Designing a nanobody against ribosomal protein bL17c

The target is large ribosomal subunit protein bL17c: MNHGISGRKFGRYSGHRKSLLVNLAKELIEHEQIITTVYKAKDIRPVVEKLVTLAKRGDLHSRRRALSFFYNDEVIVSKLFDKLAPRYNQRNGGYLRIIKAGFRKGDCAPIAVIEFVDRDITAKKGRVVPNQVQSNIAE

The starting nanobody, numbered sequentially rather than by an antibody scheme: QVQLVESGGGLVQAGGSLRLSCAASGFTFKNEVMYWYRQAPGKEREWVAAISLRGGVTEYADSVKGRFTISRDNAKNTVYLQMNSLKPEDTAVYYCYVLLRGEYWGQGTQVTVSA

Predicted complex (target, then binder):
Amino acid sequence: MNHGISGRKFGRYSGHRKSLLVNLAKELIEHEQIITTVYKAKDIRPVVEKLVTLAKRGDLHSRRRALSFFYNDEVIVSKLFDKLAPRYNQRNGGYLRIIKAGFRKGDCAPIAVIEFVDRDITAKKGRVVPNQVQSNIAE
Amino acid sequence: QVQLVESGGGLVQAGGSLRLSCAASGFTFKNEVMYWYRQAPGKEREWVAAISLRGGVTEYADSVKGRFTISRDNAKNTVYLQMNSLKPEDTAVYYCYVLLRGEYWGQGTQVTVSA
């Protein structure tokens, strides 16, 4: 417990915090673009980038490690290995970008968009989006 | 009601320049990251550029970096894309985009770059 390196991270990485990071990583993998705080985006970027690199190996050992991280969520792991890994096969890191997006109302937390470079724009659900038919054209 | 209206597209010779505009309404423009995407014939829509709320941070796709500049005028609720040193491979429909609770796209403006 009182090891120097482990001690400085003790209490900062609780089971609750790990669960939040895993859920955030799942959302990012599923939707490929999410809005969160700057701090959460910076925390999750290296985690998800390492998972993409792991998935690029493509072997059973790598898949089992990813399943362990995601608490056996086969849907997310399958997307990671079958869609994301091939997409970034020719890229060495740098799969994600973070763009600062101001502050959340209430607590003024700094907000950012974190997204995959070359994201699949169809990955998001509930995409019924008003179009230019609602535009100020003619109205 | 969120509306995005692009303009400024056209036909230009290789090496030329165009400036695209996107007029936005129906949301608090100054509080949102704004994006440009493009879709070439027969290809998937791809990201081109993004700009932070006050314009202090800009990001570009590798294929356009150094040639394209994204900017915004928060008083006019407008985002711009200055495209210099245009190449035939820049030929595409260019879309303005914003992420709020949902995704919103403009109708796009055609840019054609002849050899």
């Amino acid at each position: 417990m009182n090891h120097g390196i482990s001690g400085r991270k003790f209490g900062r990485y609780s089971g609750h915090r790990k669960s939040l990071l895993v859920n955030l990583a799942k959302e990012l993998i599923e939707h490929e673009q999410i809005i969160t705080t700057v701090y959460k985006a910076k925390d999750i970027r290296p985690v998800v980038e390492k998972l993409v690199t792991l998935a690029k190996r493509g072997d059973l050992h790598s898949r089992r490690r990813a399943l362990s991280f995601f608490y056996n969520d086969e849907v997310i792991v399958s997307k990671l290995f079958d869609k994301l890994a091939p997409r970034y096969n020719q890229r060495n890191g740098g799969y994600l970008r973070i763009i600062k997006a101001g502050f959340r109302k209430g607590d003024c937390a700094p907000i950012a968009v974190i997204e995959f470079v070359d994201r699949d724009i169809t990955a998001k659900k509930g995409r019924v989006v008003p179009n230019q038919v609602q535009s100020n054209i003619a109205e | 009601q969120v509306q995005l209206v692009e303009s400024g597209g056209g036909l230009v010779q290789a090496g030329g320049s165009l400036r695209l505009s996107c007029a936005a309404s129906g949301f608090t423009f100054k509080n949102e990251v704004m994006y440009w995407y493009r879709q070439a014939p027969g290809k998937e829509r791809e990201w081109v550029a993004a700009i932070s709320l006050r314009g202090g941070v800009t990001e570009y796709a590798d294929s356009v970096k150094g040639r394209f500049t994204i900017s915004r005028d928060n008083a006019k609720n407008t985002v711009y894309l200055q495209m210099n040193s245009l190449k035939p491979e820049d030929t595409a429909v260019y879309y303005c985009y914003v992420l709020l609770r949902g995704e919103y796209w403009g109708q796009g403006t055609q840019v054609t770059v002849s050899a």

All structures and binding effects described here are predicted by computation, not measured in a laboratory.

1. What does p.Leu53Ala/p.Glu103Gly do to the starting nanobody? The swaps shorten a side chain in CDR2 and remove an acid from CDR3. This parent cannot be placed reliably on the target, so its contacts are unknown. Result: Predicted binding is weaker, and the parent stays. The mutant cannot be placed either, leaving no contacts to explain the decline.

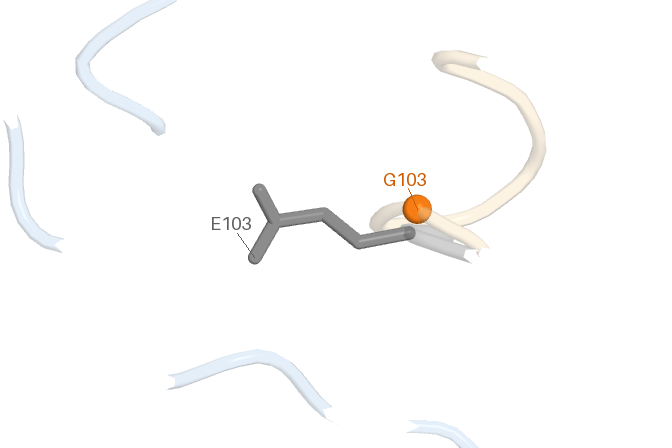
The p.Glu103Gly site, with the parent laid onto the mutant's pose, shows the old side chain in gray and the new in orange, while target residues, otherwise blue, are too distant to appear. These views use one predicted model apiece and draw its polar contacts as dashes; the text counts only contacts that most of the models share.

2. How does the same parent respond to p.Val57Thr/p.Leu100Arg? Hydrophobic residues with no known partners give way to a polar one in CDR2 and a positive one in CDR3. Result: Predicted affinity rises, and this mutant becomes the parent. It now has a credible pose, but Thr57 makes no consistent contact and Arg100 only grazes target Ile35. These contacts do not explain the gain.

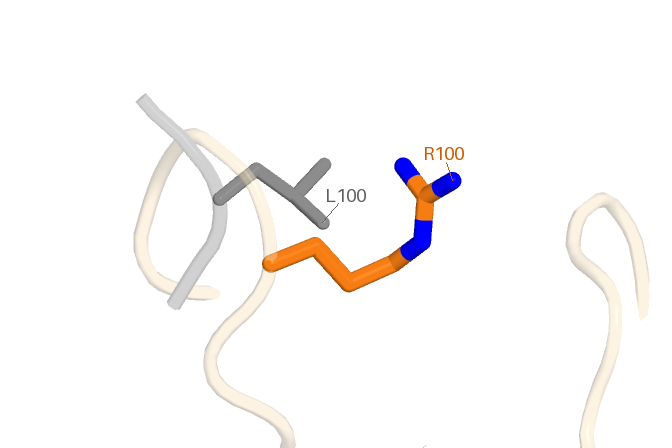
The p.Leu100Arg swap, with no target residue near enough to draw.

3. What follows from p.Asn31Gly/p.Val33Tyr in CDR1? The parent's Asn31 brushes target Ala101, while its Val33 rests against target Ile99 and Ala101. Result: Predicted affinity falls sharply, and both swaps are dropped. The mutant has no dependable pose. A tyrosine ring may be too large for the space valine fills against the target strand, and glycine may loosen the loop.

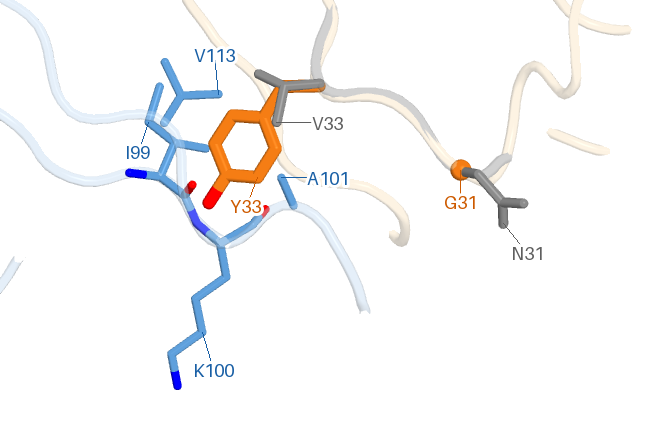
The p.Asn31Gly/p.Val33Tyr mutant laid onto the parent's pose, beside target Ile99, Lys100, Ala101 and Val113.

4. What if CDR3 takes p.Leu99Ser/p.Arg100Phe? Binder Leu99 lies against target Gln33 and Ile35, and binder Arg100 just reaches that same Ile35. Result: The mutant is expected to be a much weaker binder, so the parent stands. No reliable pose emerges. Small, polar serine probably gives up leucine's hydrophobic packing, and a phenylalanine next door does not appear to replace it.

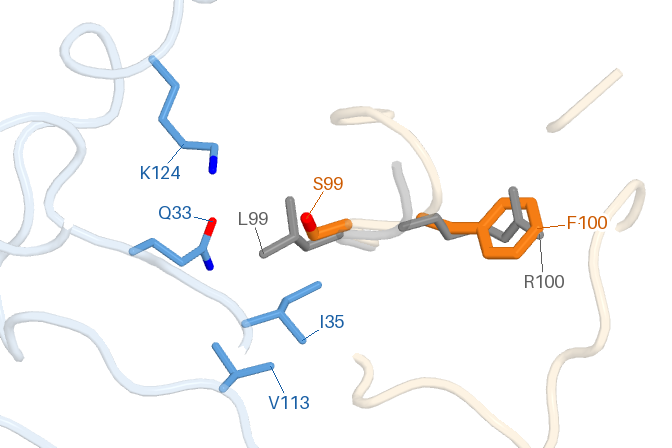
The p.Leu99Ser/p.Arg100Phe swaps overlaid on the parent's pose, with target Gln33, Ile35, Val113 and Lys124.

5. Which way does p.Tyr35Ser/p.Leu53Phe move the prediction? Binder Tyr35, in CDR1, packs against target Ile99 and Glu115 and hydrogen-bonds to the latter. Binder Leu53 covers target Ala101 and Gly102. Result: Predicted binding is far weaker, and the mutant is set aside. Its placement is uncertain. Serine keeps a hydroxyl but is probably too short to reach the glutamate, while phenylalanine may crowd the target strand.

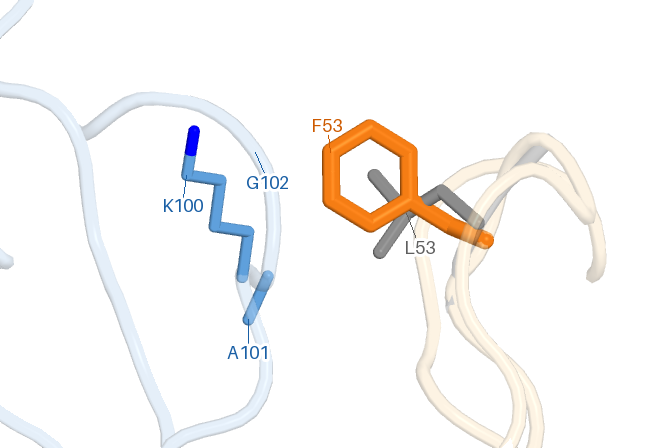
The p.Leu53Phe swap superimposed on the parent's pose, near target Lys100, Ala101 and Gly102.

6. What comes of trimming two leucines with p.Leu53Val/p.Leu99Gly? The first sits on target Ala101 and Gly102, the second on target Gln33 and Ile35. Result: Predicted affinity falls, and the parent is kept. The mutant lacks a trustworthy pose. Glycine leaves no side chain to pack at binder position 99, a plausible cause, though the valine's effect cannot be separated from it.

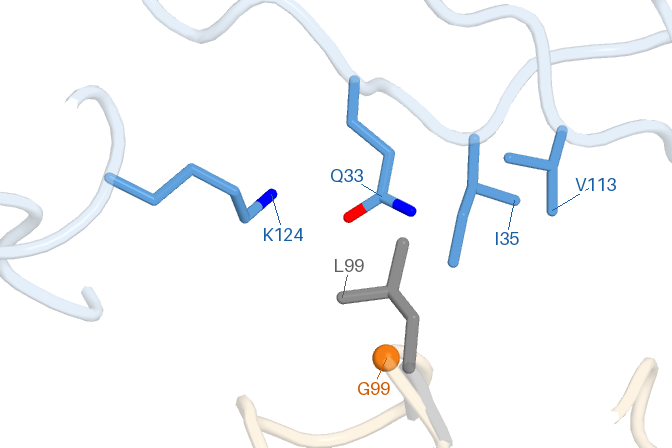
The p.Leu99Gly swap set on the parent's pose, among target Gln33, Ile35, Val113 and Lys124.

7. How do flexible polar side chains compare with tyrosines in p.Tyr35Gln/p.Tyr97Lys? Binder Tyr35 contacts target Ile99 and hydrogen-bonds to Glu115. Binder Tyr97, in CDR3, leans on target Gln33 and hydrogen-bonds to it and to Arg119. Result: A much weaker binder is predicted, and neither swap is kept. The pose becomes uncertain. Both replacements can donate hydrogen bonds, but they lack the rigid ring that likely positions the donor, and lysine may repel target Arg119.

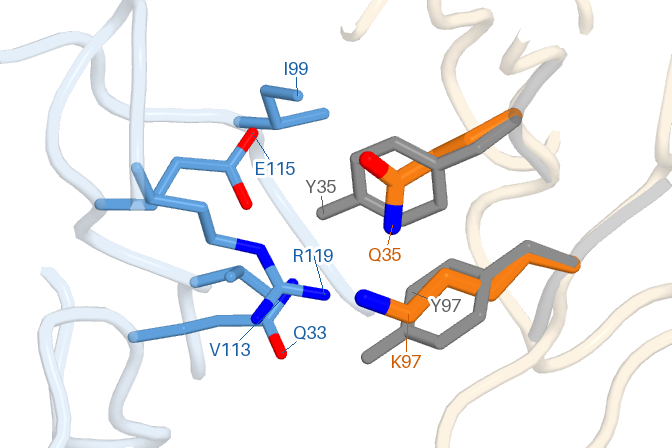
The p.Tyr35Gln/p.Tyr97Lys mutant laid onto the parent's pose, with target Gln33, Ile99, Glu115 and Arg119.

8. What is the effect of p.Phe29Ile/p.Leu99Ile? Binder Phe29, in CDR1, has no lasting contact with the target, whereas binder Leu99 meets target Gln33 and Ile35. Result: Predicted binding is stronger, making this the new parent. Binder Ile99 keeps leucine's partners, and Ile29 still makes no regular contact. The hydrophobic packing survives, but the unchanged contacts do not reveal which swap helps or why.

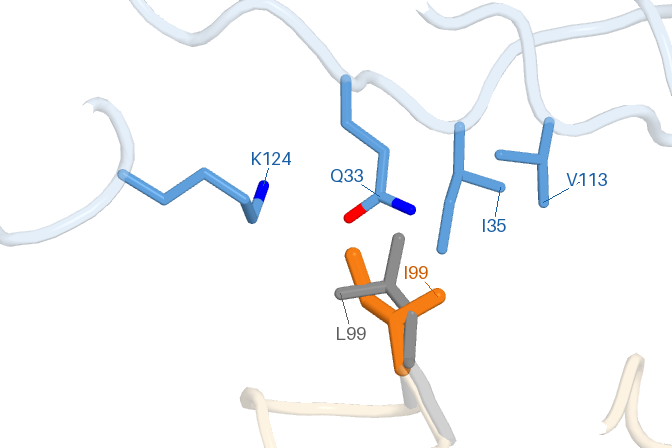
The p.Leu99Ile swap beside target Gln33, Ile35, Val113 and Lys124.

9. Does p.Val33Thr/p.Tyr35Trp change how CDR1 fits? The parent's Val33 packs against target Ile99 and Ala101, and its Tyr35 against target Ile99 and Glu115, with a hydrogen bond to the acid. Result: There is a steep fall in predicted affinity, and the parent remains. The mutant cannot be positioned with confidence. Threonine brings a hydroxyl to a nonpolar patch, while tryptophan adds bulk and lacks tyrosine's hydroxyl. Either could be responsible.

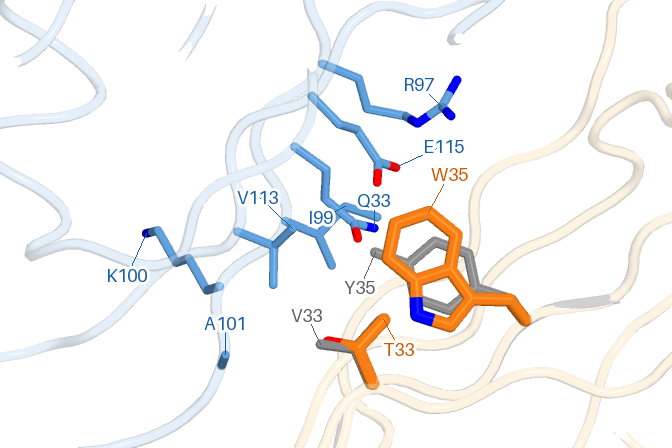
The p.Val33Thr/p.Tyr35Trp swaps overlaid on the parent's pose, near target residues including Ile99, Ala101, Val113 and Glu115.

10. What happens with p.Ser52Ile/p.Glu103Tyr? Binder Ser52, in CDR2, lightly touches target Ile99 and Lys100. Binder Glu103 forms a salt bridge with target Arg119 and lies against Lys124. Result: Predicted binding is much weaker, so the swaps are discarded. No convincing pose is found. Neutral tyrosine cannot supply the negative charge that seems to suit these basic target residues, and isoleucine may be too bulky in serine's place.

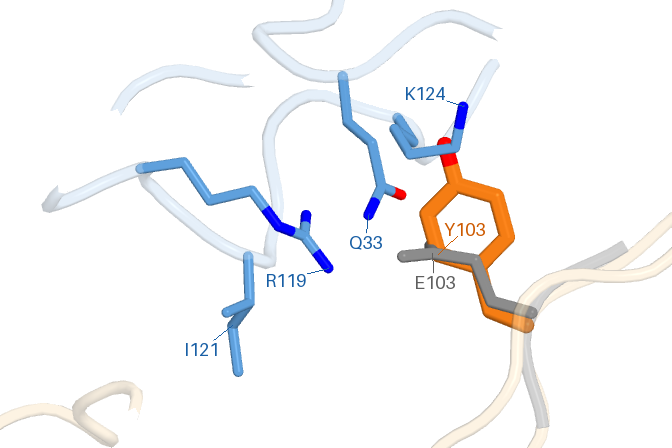
The p.Glu103Tyr swap placed on the parent's pose, with target Gln33, Arg119, Ile121 and Lys124.

11. Where does p.Leu53Ala/p.Arg100Lys lead? The parent's Leu53 rests on target Ala101 and Gly102, and its Arg100 skims target Ile35. Result: Predicted affinity rises greatly, and the mutant takes over as parent. Binder Ala53 packs against target Ala101 and forms a backbone-to-backbone hydrogen bond with target Lys100. Binder Asn31 gains a similar bond, plus packing, with target Gly102, while binder Lys100 still only skims Ile35. The smaller alanine may let the loops settle against the strand's backbone, although it is not tested alone. The same swap appears in the first mutant, where losing binder Glu103 may have masked a benefit.

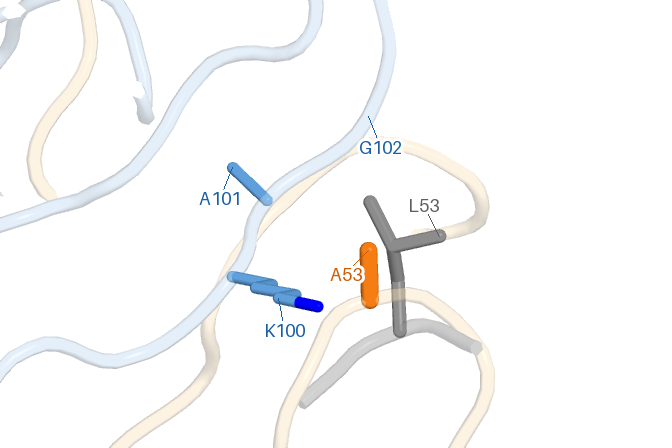
The p.Leu53Ala swap next to target Lys100, Ala101 and Gly102.

12. How does p.Arg54Asn/p.Ile99Leu fare? Binder Arg54, in CDR2, makes glancing contact with target Phe103, and binder Ile99 sits against target Gln33 and Ile35. Result: The mutant is expected to be a stronger binder and is carried forward. The pose shifts, Asn54 has no consistent partner, and the restored Leu99 meets the same target residues. The contacts offer no clear cause. Since exchanges in both directions accompany gains, leucine and isoleucine both seem acceptable here.

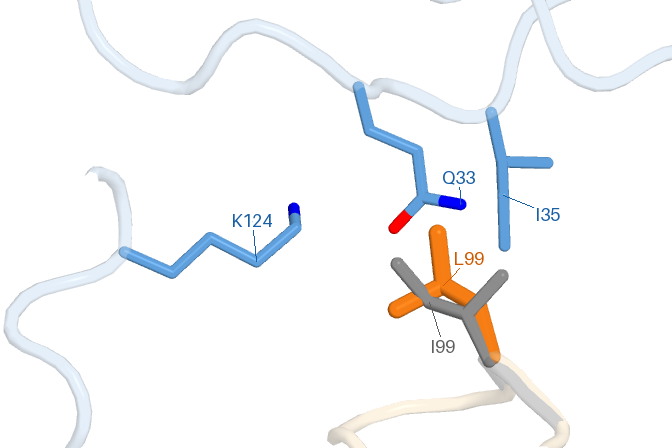
The p.Ile99Leu swap, with the parent laid onto the mutant's pose, near target Gln33, Ile35 and Lys124.

13. What does p.Tyr97Ile/p.Tyr104Glu do in CDR3? Binder Tyr97 hydrogen-bonds to target Gln33 and Arg119 and packs against the glutamine, while binder Tyr104 has no stable contact. Result: Predicted affinity falls a long way, and the parent is retained. Neither new residue engages the target steadily. In a shifted pose, binder Tyr35 and Leu99 gain packing with target Ile99 and Val113, respectively. However, binder Asn31 loses its hold on target Gly102, and binder Glu103 leaves target Lys124. Losing Tyr97's hydrogen bonds is the likelier trigger.

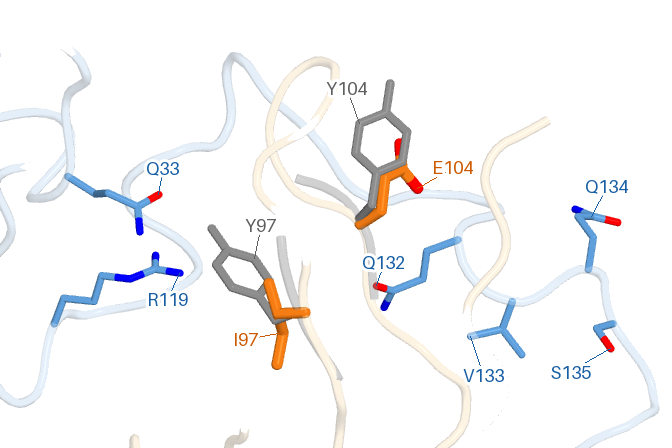
The p.Tyr97Ile/p.Tyr104Glu swaps with target Gln33, Arg119 and the stretch from Gln132 to Ser135.

14. What about two methionines, p.Tyr35Met/p.Ile51Met? In this parent, Tyr35 packs against and hydrogen-bonds to target Glu115, and Ile51 of CDR2 just brushes target Ile99. Result: Far weaker binding is predicted, and the parent stays. The mutant has no well-defined pose. Methionine cannot donate a hydrogen bond to the glutamate. Every replacement of binder Tyr35 accompanies a large loss, which suggests a need for its ring and hydroxyl, though each comes with a second swap.

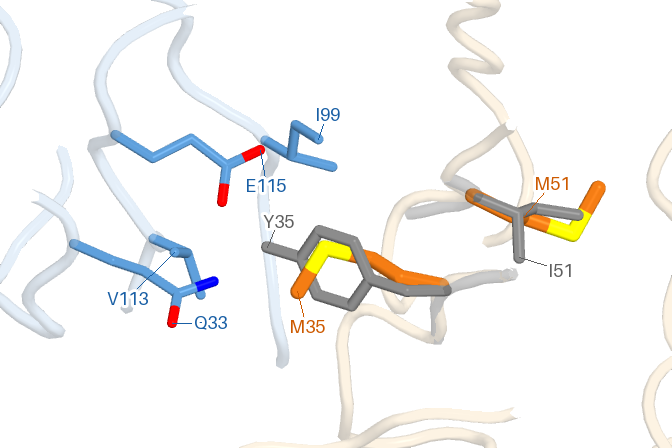
The p.Tyr35Met/p.Ile51Met mutant laid onto the parent's pose, beside target Gln33, Ile99, Val113 and Glu115.

15. How does the interface respond to p.Tyr97Leu/p.Glu103His? Binder Tyr97 hydrogen-bonds to target Gln33 and Arg119, while binder Glu103 pairs with that arginine and touches target Lys124. Result: The mutant is expected to be a far weaker binder and is not adopted. The pose moves and Leu97 finds no steady partner. His103 hydrogen-bonds to target Gln33 and Arg119 and packs against Lys124 and Arg127. Binder Leu99 trades target Ile35 for Val113, and binder Asn31 parts from target Gly102. Histidine's new contacts apparently cannot make up for the lost salt bridge and tyrosine.

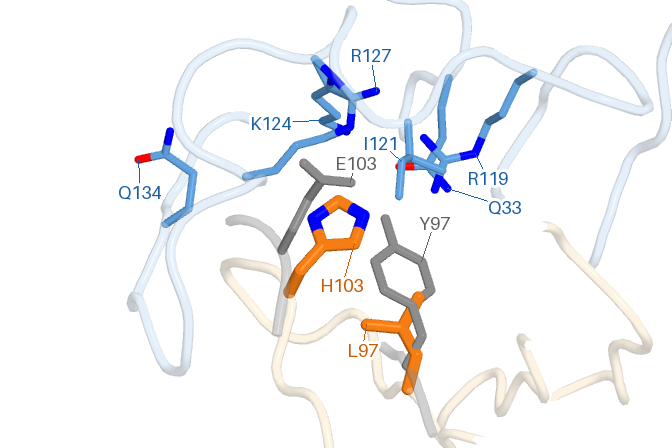
The p.Tyr97Leu/p.Glu103His swaps among target residues including Gln33, Arg119, Lys124 and Arg127.

16. What comes of p.Ser52Gly/p.Lys100Arg? Binder Ser52 grazes target Ile99 and Lys100, and the binder's own Lys100 grazes target Ile35. Result: Predicted affinity is about the same, so the parent is kept. Both new residues retain those faint contacts, and a shift in pose brings binder Glu59 against target Ile99. Lysine and arginine look interchangeable here, which points tentatively to alanine as the source of the gain in mutant 11.

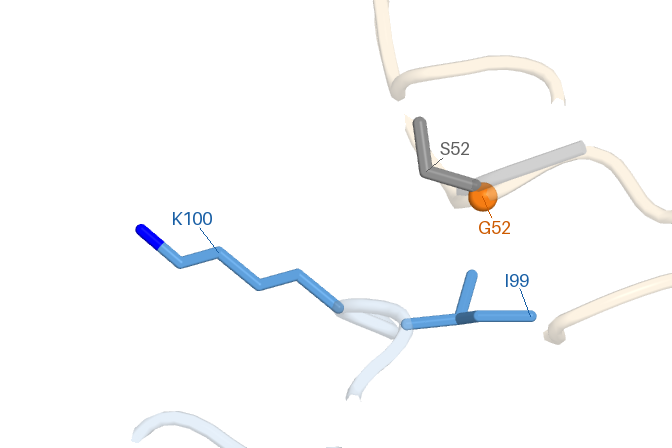
The p.Ser52Gly swap beside target Ile99 and Lys100.

17. What is the effect of p.Ile51Thr/p.Tyr104Ile? Binder Ile51 makes light contact with target Ile99, and binder Tyr104 has no regular partner. Result: Predicted binding is essentially unchanged, and the parent stands. The pose shifts, but Thr51 keeps the light contact and Ile104 remains unengaged. Both positions probably contribute little, consistent with Tyr97 being the costly loss in mutant 13.

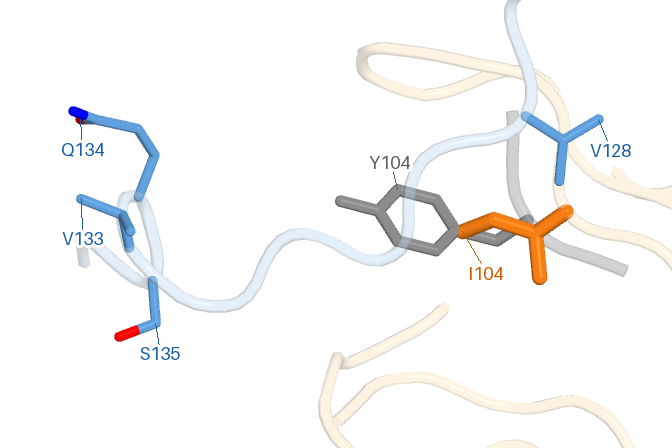
The p.Tyr104Ile swap with target Val128, Val133, Gln134 and Ser135.

The best design overall is mutant 12, which differs from the start by p.Phe29Ile/p.Leu53Ala/p.Arg54Asn/p.Val57Thr/p.Leu100Lys. Its predicted binding is far stronger than the starting nanobody's, and its interface is modelled with confidence.

Its sequence is: QVQLVESGGGLVQAGGSLRLSCAASGFTIKNEVMYWYRQAPGKEREWVAAISANGGTTEYADSVKGRFTISRDNAKNTVYLQMNSLKPEDTAVYYCYVLKRGEYWGQGTQVTVSA

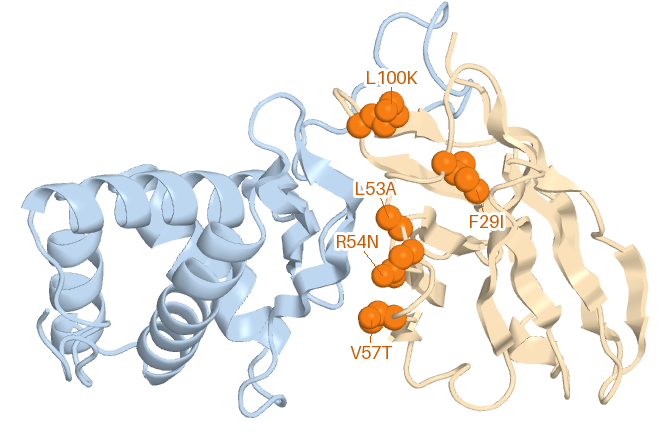
The whole final complex, with the target pale blue, the binder pale orange and side chains that differ from the start as orange spheres.

What does this target want from a binder? Because the swaps come in pairs, preferences at single positions are inferences. Along the target's strands, the predictions favor a close fit. Binder position 33 suits a compact hydrophobic residue, valine, against target Ile99, Ala101 and Val113. A small alanine at binder position 53 goes with backbone hydrogen bonds from that residue to target Lys100 and from binder Asn31 to target Gly102. Binder position 99 suits leucine or isoleucine against target Gln33 and Ile35.

For the polar contacts, the predictions favor binder Tyr35 facing target Glu115, binder Tyr97 bridging target Gln33 and Arg119, and the negative charge of binder Glu103 beside target Arg119 and Lys124. Framework residues also take part, though none is varied. Binder Tyr37, Arg45 and Trp105 pack around target Ile121, with Tyr37 hydrogen-bonding to target Arg119 and Arg45 forming a salt bridge with target Glu139. Binder Trp47 rests on target Arg97.

Binder positions 51, 52, 100 and 104 appear to allow some variation. The predictions argue against replacing binder Tyr35 or Tyr97, removing the acid at 103, shrinking 99 to serine or glycine, or putting a bulky or polar side chain at 33.